# Nanobody replacements against bacterial ribosomal protein uL18

The target is the bacterial large ribosomal subunit protein uL18.

Target sequence: MKKKNIFGAKDRPRLSVYRSNGQIYAQIIDDVEGKTLASSSSLKIKSGKKSEKAKSAGIEIAKSAIAKKINTVVFDRGKFKYHGRVKALAEGAREGGLVF

Starting nanobody, numbered sequentially along its chain: QVQLQESGGGSVQAGGSLRLSCVASGSTLGPNMMDWYRQAPGKQRELVAGITRLKFTRYGDFVKGRFTISRDNAKNTVYLQMDSLKPEDTAVYYCAAKLNIGINNPEEYWGHGTQVTVSS

All structures and outcomes here are computed predictions, and none has been measured experimentally.

## Step 1: L54->K + G102->R + N105->F

L54->K + G102->R + N105->F scores far below the starting design, which remains the current lead. Originally, binder L54 rests against target E95, the G102 backbone hydrogen-bonds to target R94, and N105 grazes target F100. The variant has no reliable placement. An arginine beside target R94 might be repelled, but the three effects cannot be separated.

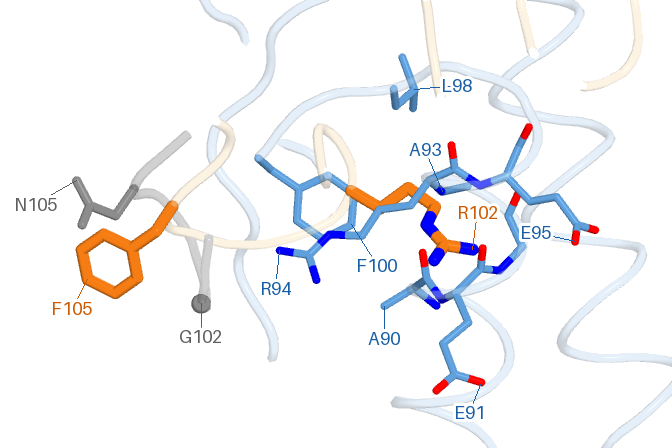
G102->R + N105->F overlaid on the earlier pose near target R94 and F100, with old side chains gray, new ones orange and target residues blue. Here and below, any dashes link polar atoms that lie close in one sampled model; only those that persist from model to model count as bonds in the text.

## Step 2: T52->Y + Y59->E + I103->Y

With T52->Y + Y59->E + I103->Y, predicted binding is greatly reduced. The nanobody docks differently: position 52 leaves target I66, G96 and G97 for A9, V32 and a hydrogen bond to D11. Binder position 59 loses its backbone hydrogen bond to target K69, and 103 trades target F75 and Y82 for R12. The new rings may not fit the original site.

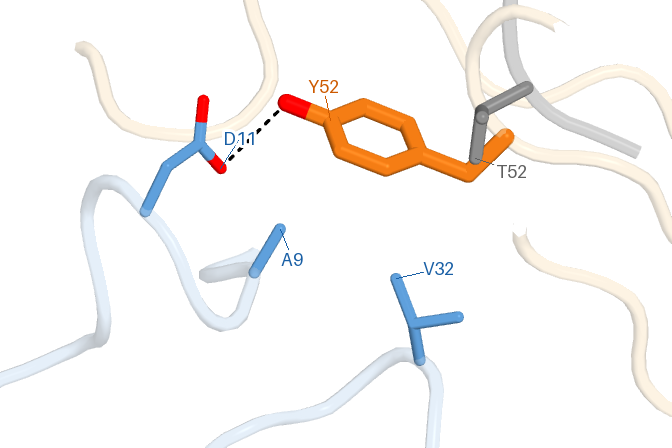
T52->Y near target A9, D11 and V32, with the old binder overlaid on the new pose.

## Step 3: N100->V

N100->V scores below the current lead. In the binder's CDR3 loop, N100 lies against target R94 and hydrogen-bonds to the backbone of target F100. Valine touches target R94, V99 and F100, but its side chain cannot hydrogen-bond. The extra packing, including binder L54 against target G96, apparently fails to compensate.

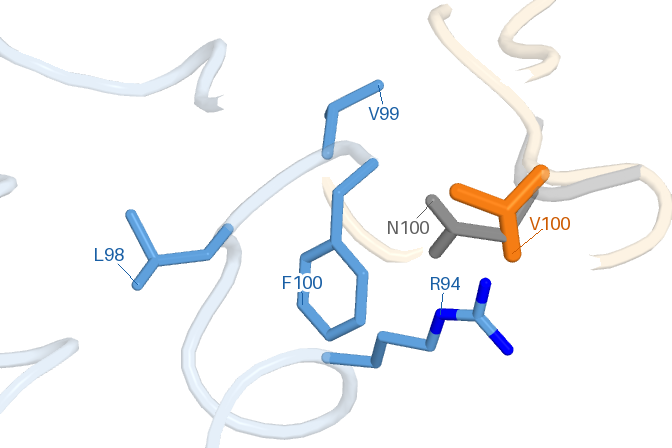
N100->V beside target R94, V99 and F100.

## Step 4: I103->D

I103->D sharply reduces predicted binding. Binder I103 nestles against the rings of target F75 and Y82. Aspartate instead forms a salt bridge with target R94, which loses its hydrogen bond to the binder's G102 backbone. Binder N100 gains a bond to the backbone of target L98, yet these new polar contacts seem a poor exchange for hydrophobic packing.

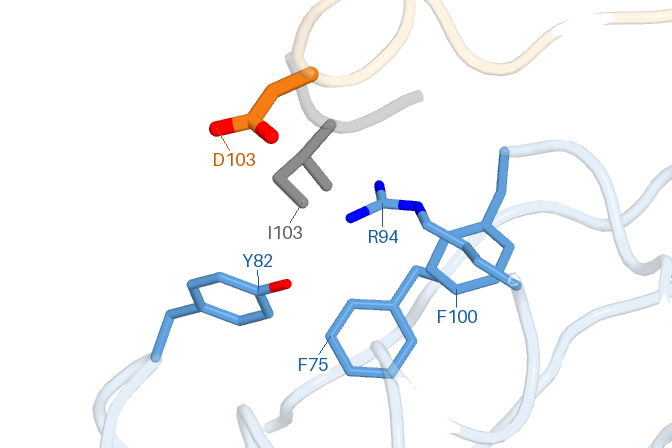
I103->D with target F75, Y82 and R94.

## Step 5: T52->K

T52->K falls far below the current lead. The compact CDR2 threonine sits against target I66, G96 and G97, whereas the lysine variant cannot be placed with confidence. Glycines allow a close approach to the target backbone, probably leaving little room for a long, charged side chain.

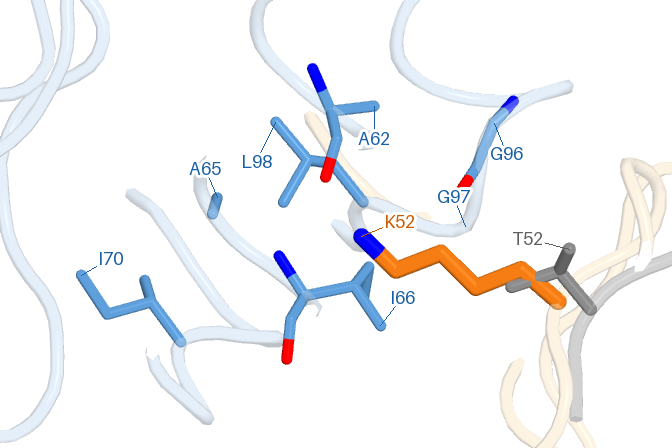
T52->K overlaid on the earlier pose, near target I66, G96 and G97.

## Step 6: N104->E

Predicted binding drops steeply with N104->E. Binder N104 contacts target V74 and F75 and hydrogen-bonds to the latter's backbone; with glutamate, no dependable complex emerges. Glutamate is longer, charged and lacks the amide's hydrogen-bond donor, any of which could spoil this fit.

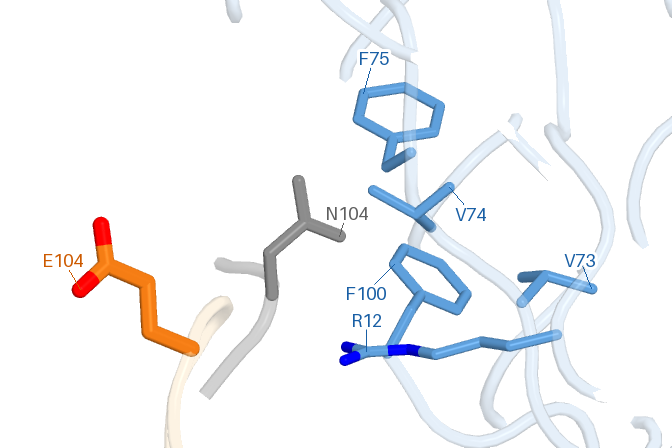
N104->E beside target R12, V74 and F75.

## Step 7: N32->K + T57->Y + I103->W

N32->K + T57->Y + I103->W scores far below the current lead. Beforehand, binder N32 hydrogen-bonds to the backbone of target R94, T57 brushes target I66, and I103 meets target F75 and Y82. Afterward, the docking is uncertain. Every replacement adds bulk, so crowding is plausible, though none can be singled out.

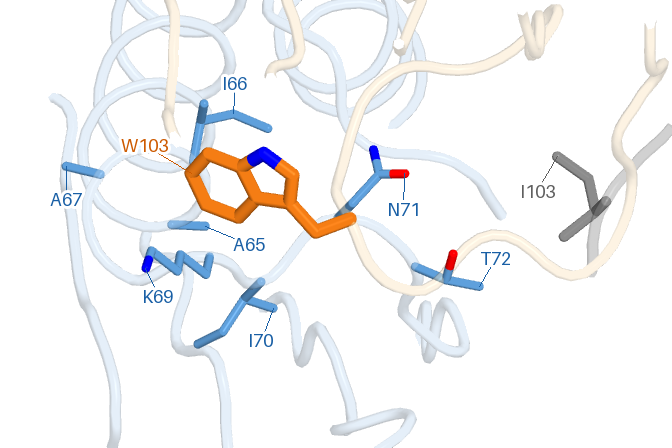
I103->W overlaid on the earlier pose, with target I66, K69, N71 and T72 drawn.

## Step 8: N32->H + T52->N + R58->N

Together, N32->H + T52->N + R58->N greatly reduce predicted binding. They alter the binder side chains that meet the target's R94 backbone (N32), its I66, G96 and G97 patch (T52), and its I66 and N71 (R58). Asparagine may lack arginine's reach at 58, but without a trustworthy structure the cause stays open.

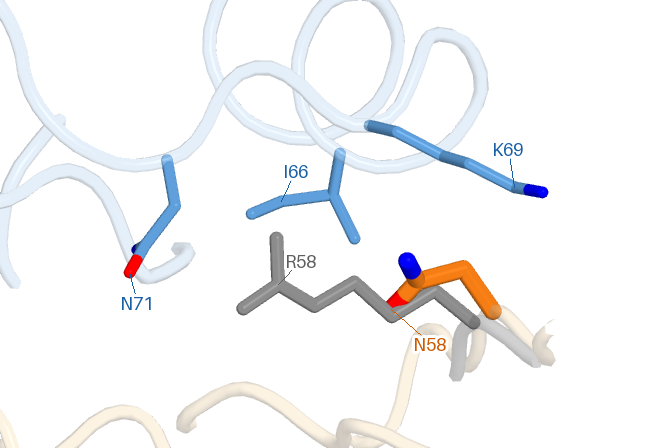
R58->N overlaid on the earlier pose, near target I66, K69 and N71.

## Step 9: F56->S + R58->Y + N104->G

F56->S + R58->Y + N104->G lands far below the current lead. Binder F56 covers target I59, K63, I66 and G96, with binder R58 alongside on target I66 and N71. Serine removes the covering ring, while glycine removes the side chain bonded to target F75. Either loss, or the tyrosine, could explain why no clear binding mode remains.

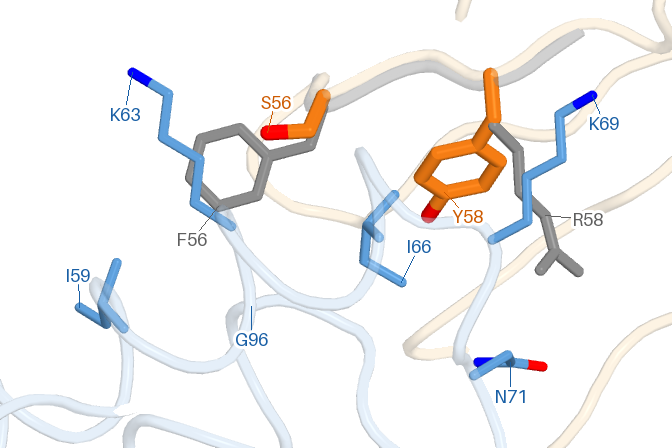
F56->S + R58->Y overlaid on the earlier pose, near target I59, K63, I66 and N71.

## Step 10: L54->N + N100->Q + P106->R

For L54->N + N100->Q + P106->R, predicted binding is much reduced. The original residues meet target E95, R94 and F100, and V99, respectively; the variant's contacts are unresolved. Glutamine may be too long for the bond to target F100, and arginine brings positive charge near target R12, but neither is tested alone.

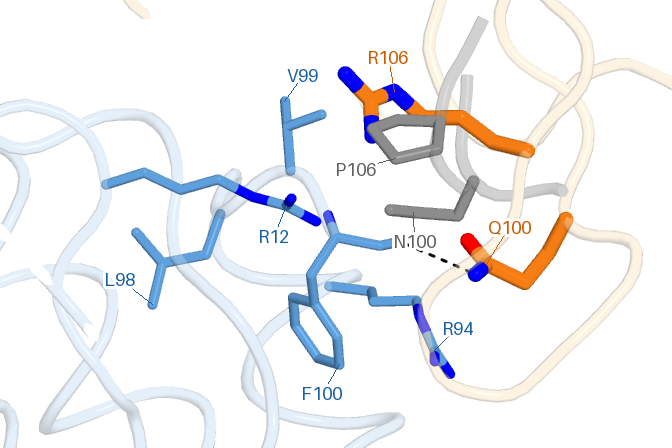
N100->Q + P106->R with target R12, R94, V99 and F100.

## Step 11: N32->W

N32->W scores far below the current lead. The small CDR1 amide that bonds to the backbone of target R94 becomes a bulky indole, and the nanobody finds no convincing position. Tryptophan probably cannot reproduce that bond in the available space.

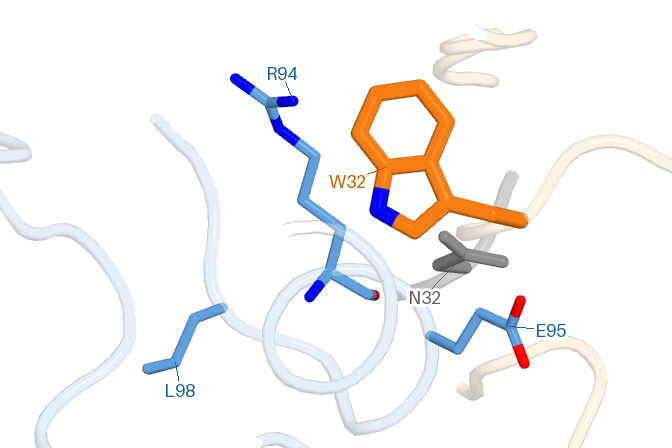
N32->W beside target R94, E95 and L98.

## Step 12: N32->F

N32->F also reduces predicted binding severely. Phenylalanine has no side-chain donor for the backbone of target R94, and the placement is again unreliable. The two aromatic results suggest that binder position 32 needs a small, polar residue.

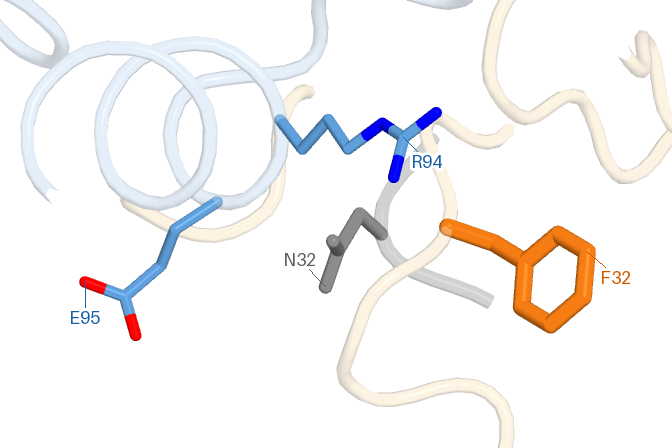
N32->F overlaid on the earlier pose, near target R94 and E95.

## Step 13: N100->S

N100->S improves predicted binding, and this variant becomes the current lead. Serine preserves both the contact with target R94 and the hydrogen bond to the backbone of target F100. Elsewhere, binder P106 gains target R12, while R58 loses target N71 and K98 loses its bond to target T72. Comparison with valine suggests that the bond at 100 matters, though the contacts do not explain serine's advantage over asparagine.

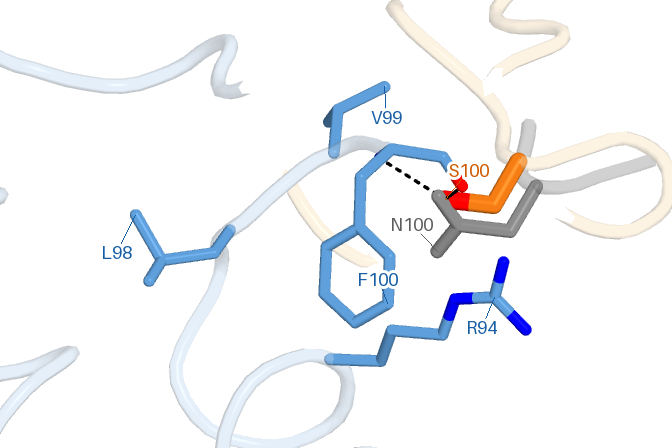
N100->S beside target R94, V99 and F100.

## Step 14: F56->D + L99->E + P106->D

F56->D + L99->E + P106->D scores far below the current lead, which now carries S100. In that lead, binder F56 lies on target I59, K63 and G96, L99 skims target V99, and P106 meets target R12 and T72. The acidic variant has no credible docking. Nearby positive charges on the target apparently cannot offset placing carboxylates where nonpolar side chains sat.

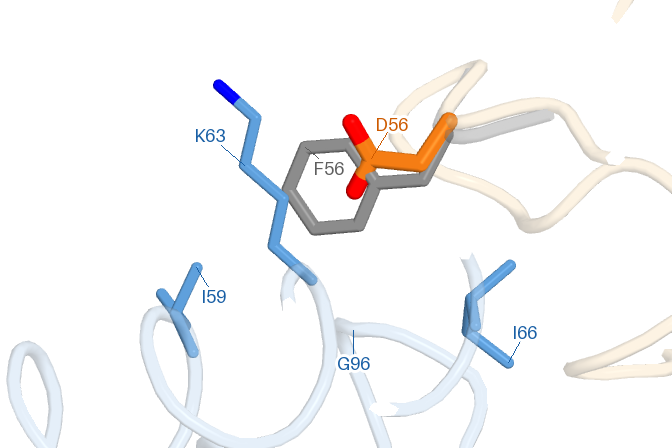
F56->D overlaid on the earlier pose, near target I59, K63, I66 and G96.

## Step 15: T52->S + N105->E + P106->Y

T52->S + N105->E + P106->Y scores above the current lead, and all three replacements are carried forward with S100. Binder S52 trades threonine's broader packing for contact with target G96 and a hydrogen bond to its backbone. Binder Y106 keeps target R12 and T72 and adds V99, while E105, like asparagine, only grazes target F100.

Binder M33, R58 and K98 also gain packing against target G97, N71 and T72, respectively, as S100 loses its packing against target R94. The new bond and the larger ring may both help, but their contributions are not isolated.

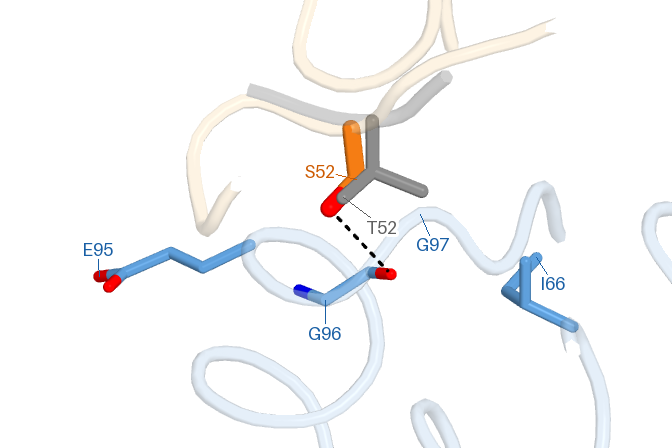
T52->S beside target I66, G96 and G97.

## Step 16: L29->R + R53->V + E105->R

L29->R + R53->V + E105->R leaves predicted binding essentially unchanged, so the current lead stays. Binder position 29 makes no lasting contact either way, V53 settles against target E95 where arginine only brushed it, and 105 still skims target F100. These positions appear peripheral, which would explain their tolerance of charge changes.

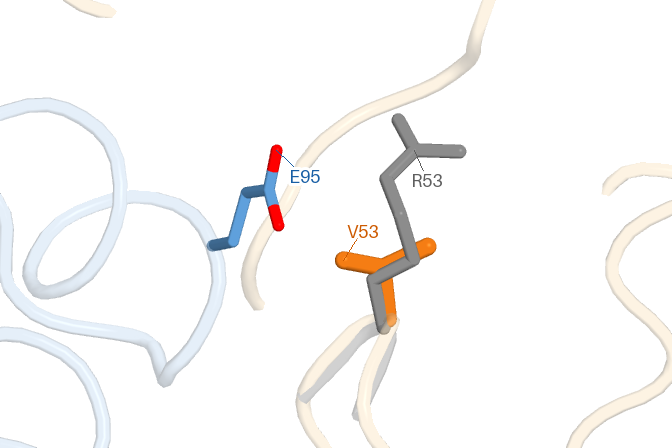
R53->V beside target E95.

## What the predictions favor against uL18

The best design carries T52->S + N100->S + N105->E + P106->Y. It scores far above the start, and its interface is predicted with confidence.

Final nanobody: QVQLQESGGGSVQAGGSLRLSCVASGSTLGPNMMDWYRQAPGKQRELVAGISRLKFTRYGDFVKGRFTISRDNAKNTVYLQMDSLKPEDTAVYYCAAKLSIGINEYEEYWGHGTQVTVSS

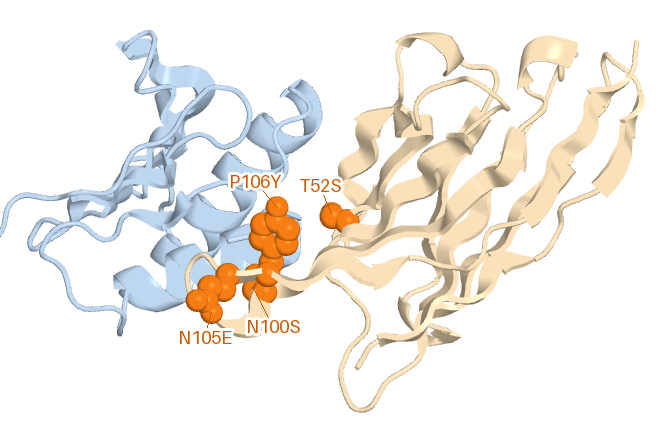
The final complex, with the target pale blue, the binder pale orange and side chains that differ from the start as orange spheres.

The predictions favor hydrophobic side chains on the target's nonpolar patches. The clearest case is binder I103 against target F75 and Y82. Binder F56 over target I59 and I66, and binder Y106 across target R12, T72 and V99, fit the same pattern, although they were changed only in combinations.

Where the binder meets target backbone, the predictions favor short hydrogen-bonding side chains: N32 to target R94, S52 to target G96, S100 to target F100 and N104 to target F75. Binder positions 29, 53 and 105 appear more permissive.

The predictions disfavor large rings at binder position 32, lysine at 52, valine at 100, and acids at 103 or 104. Despite this target's many basic residues, close fit and backbone hydrogen bonds seem to count for more than added opposite charge.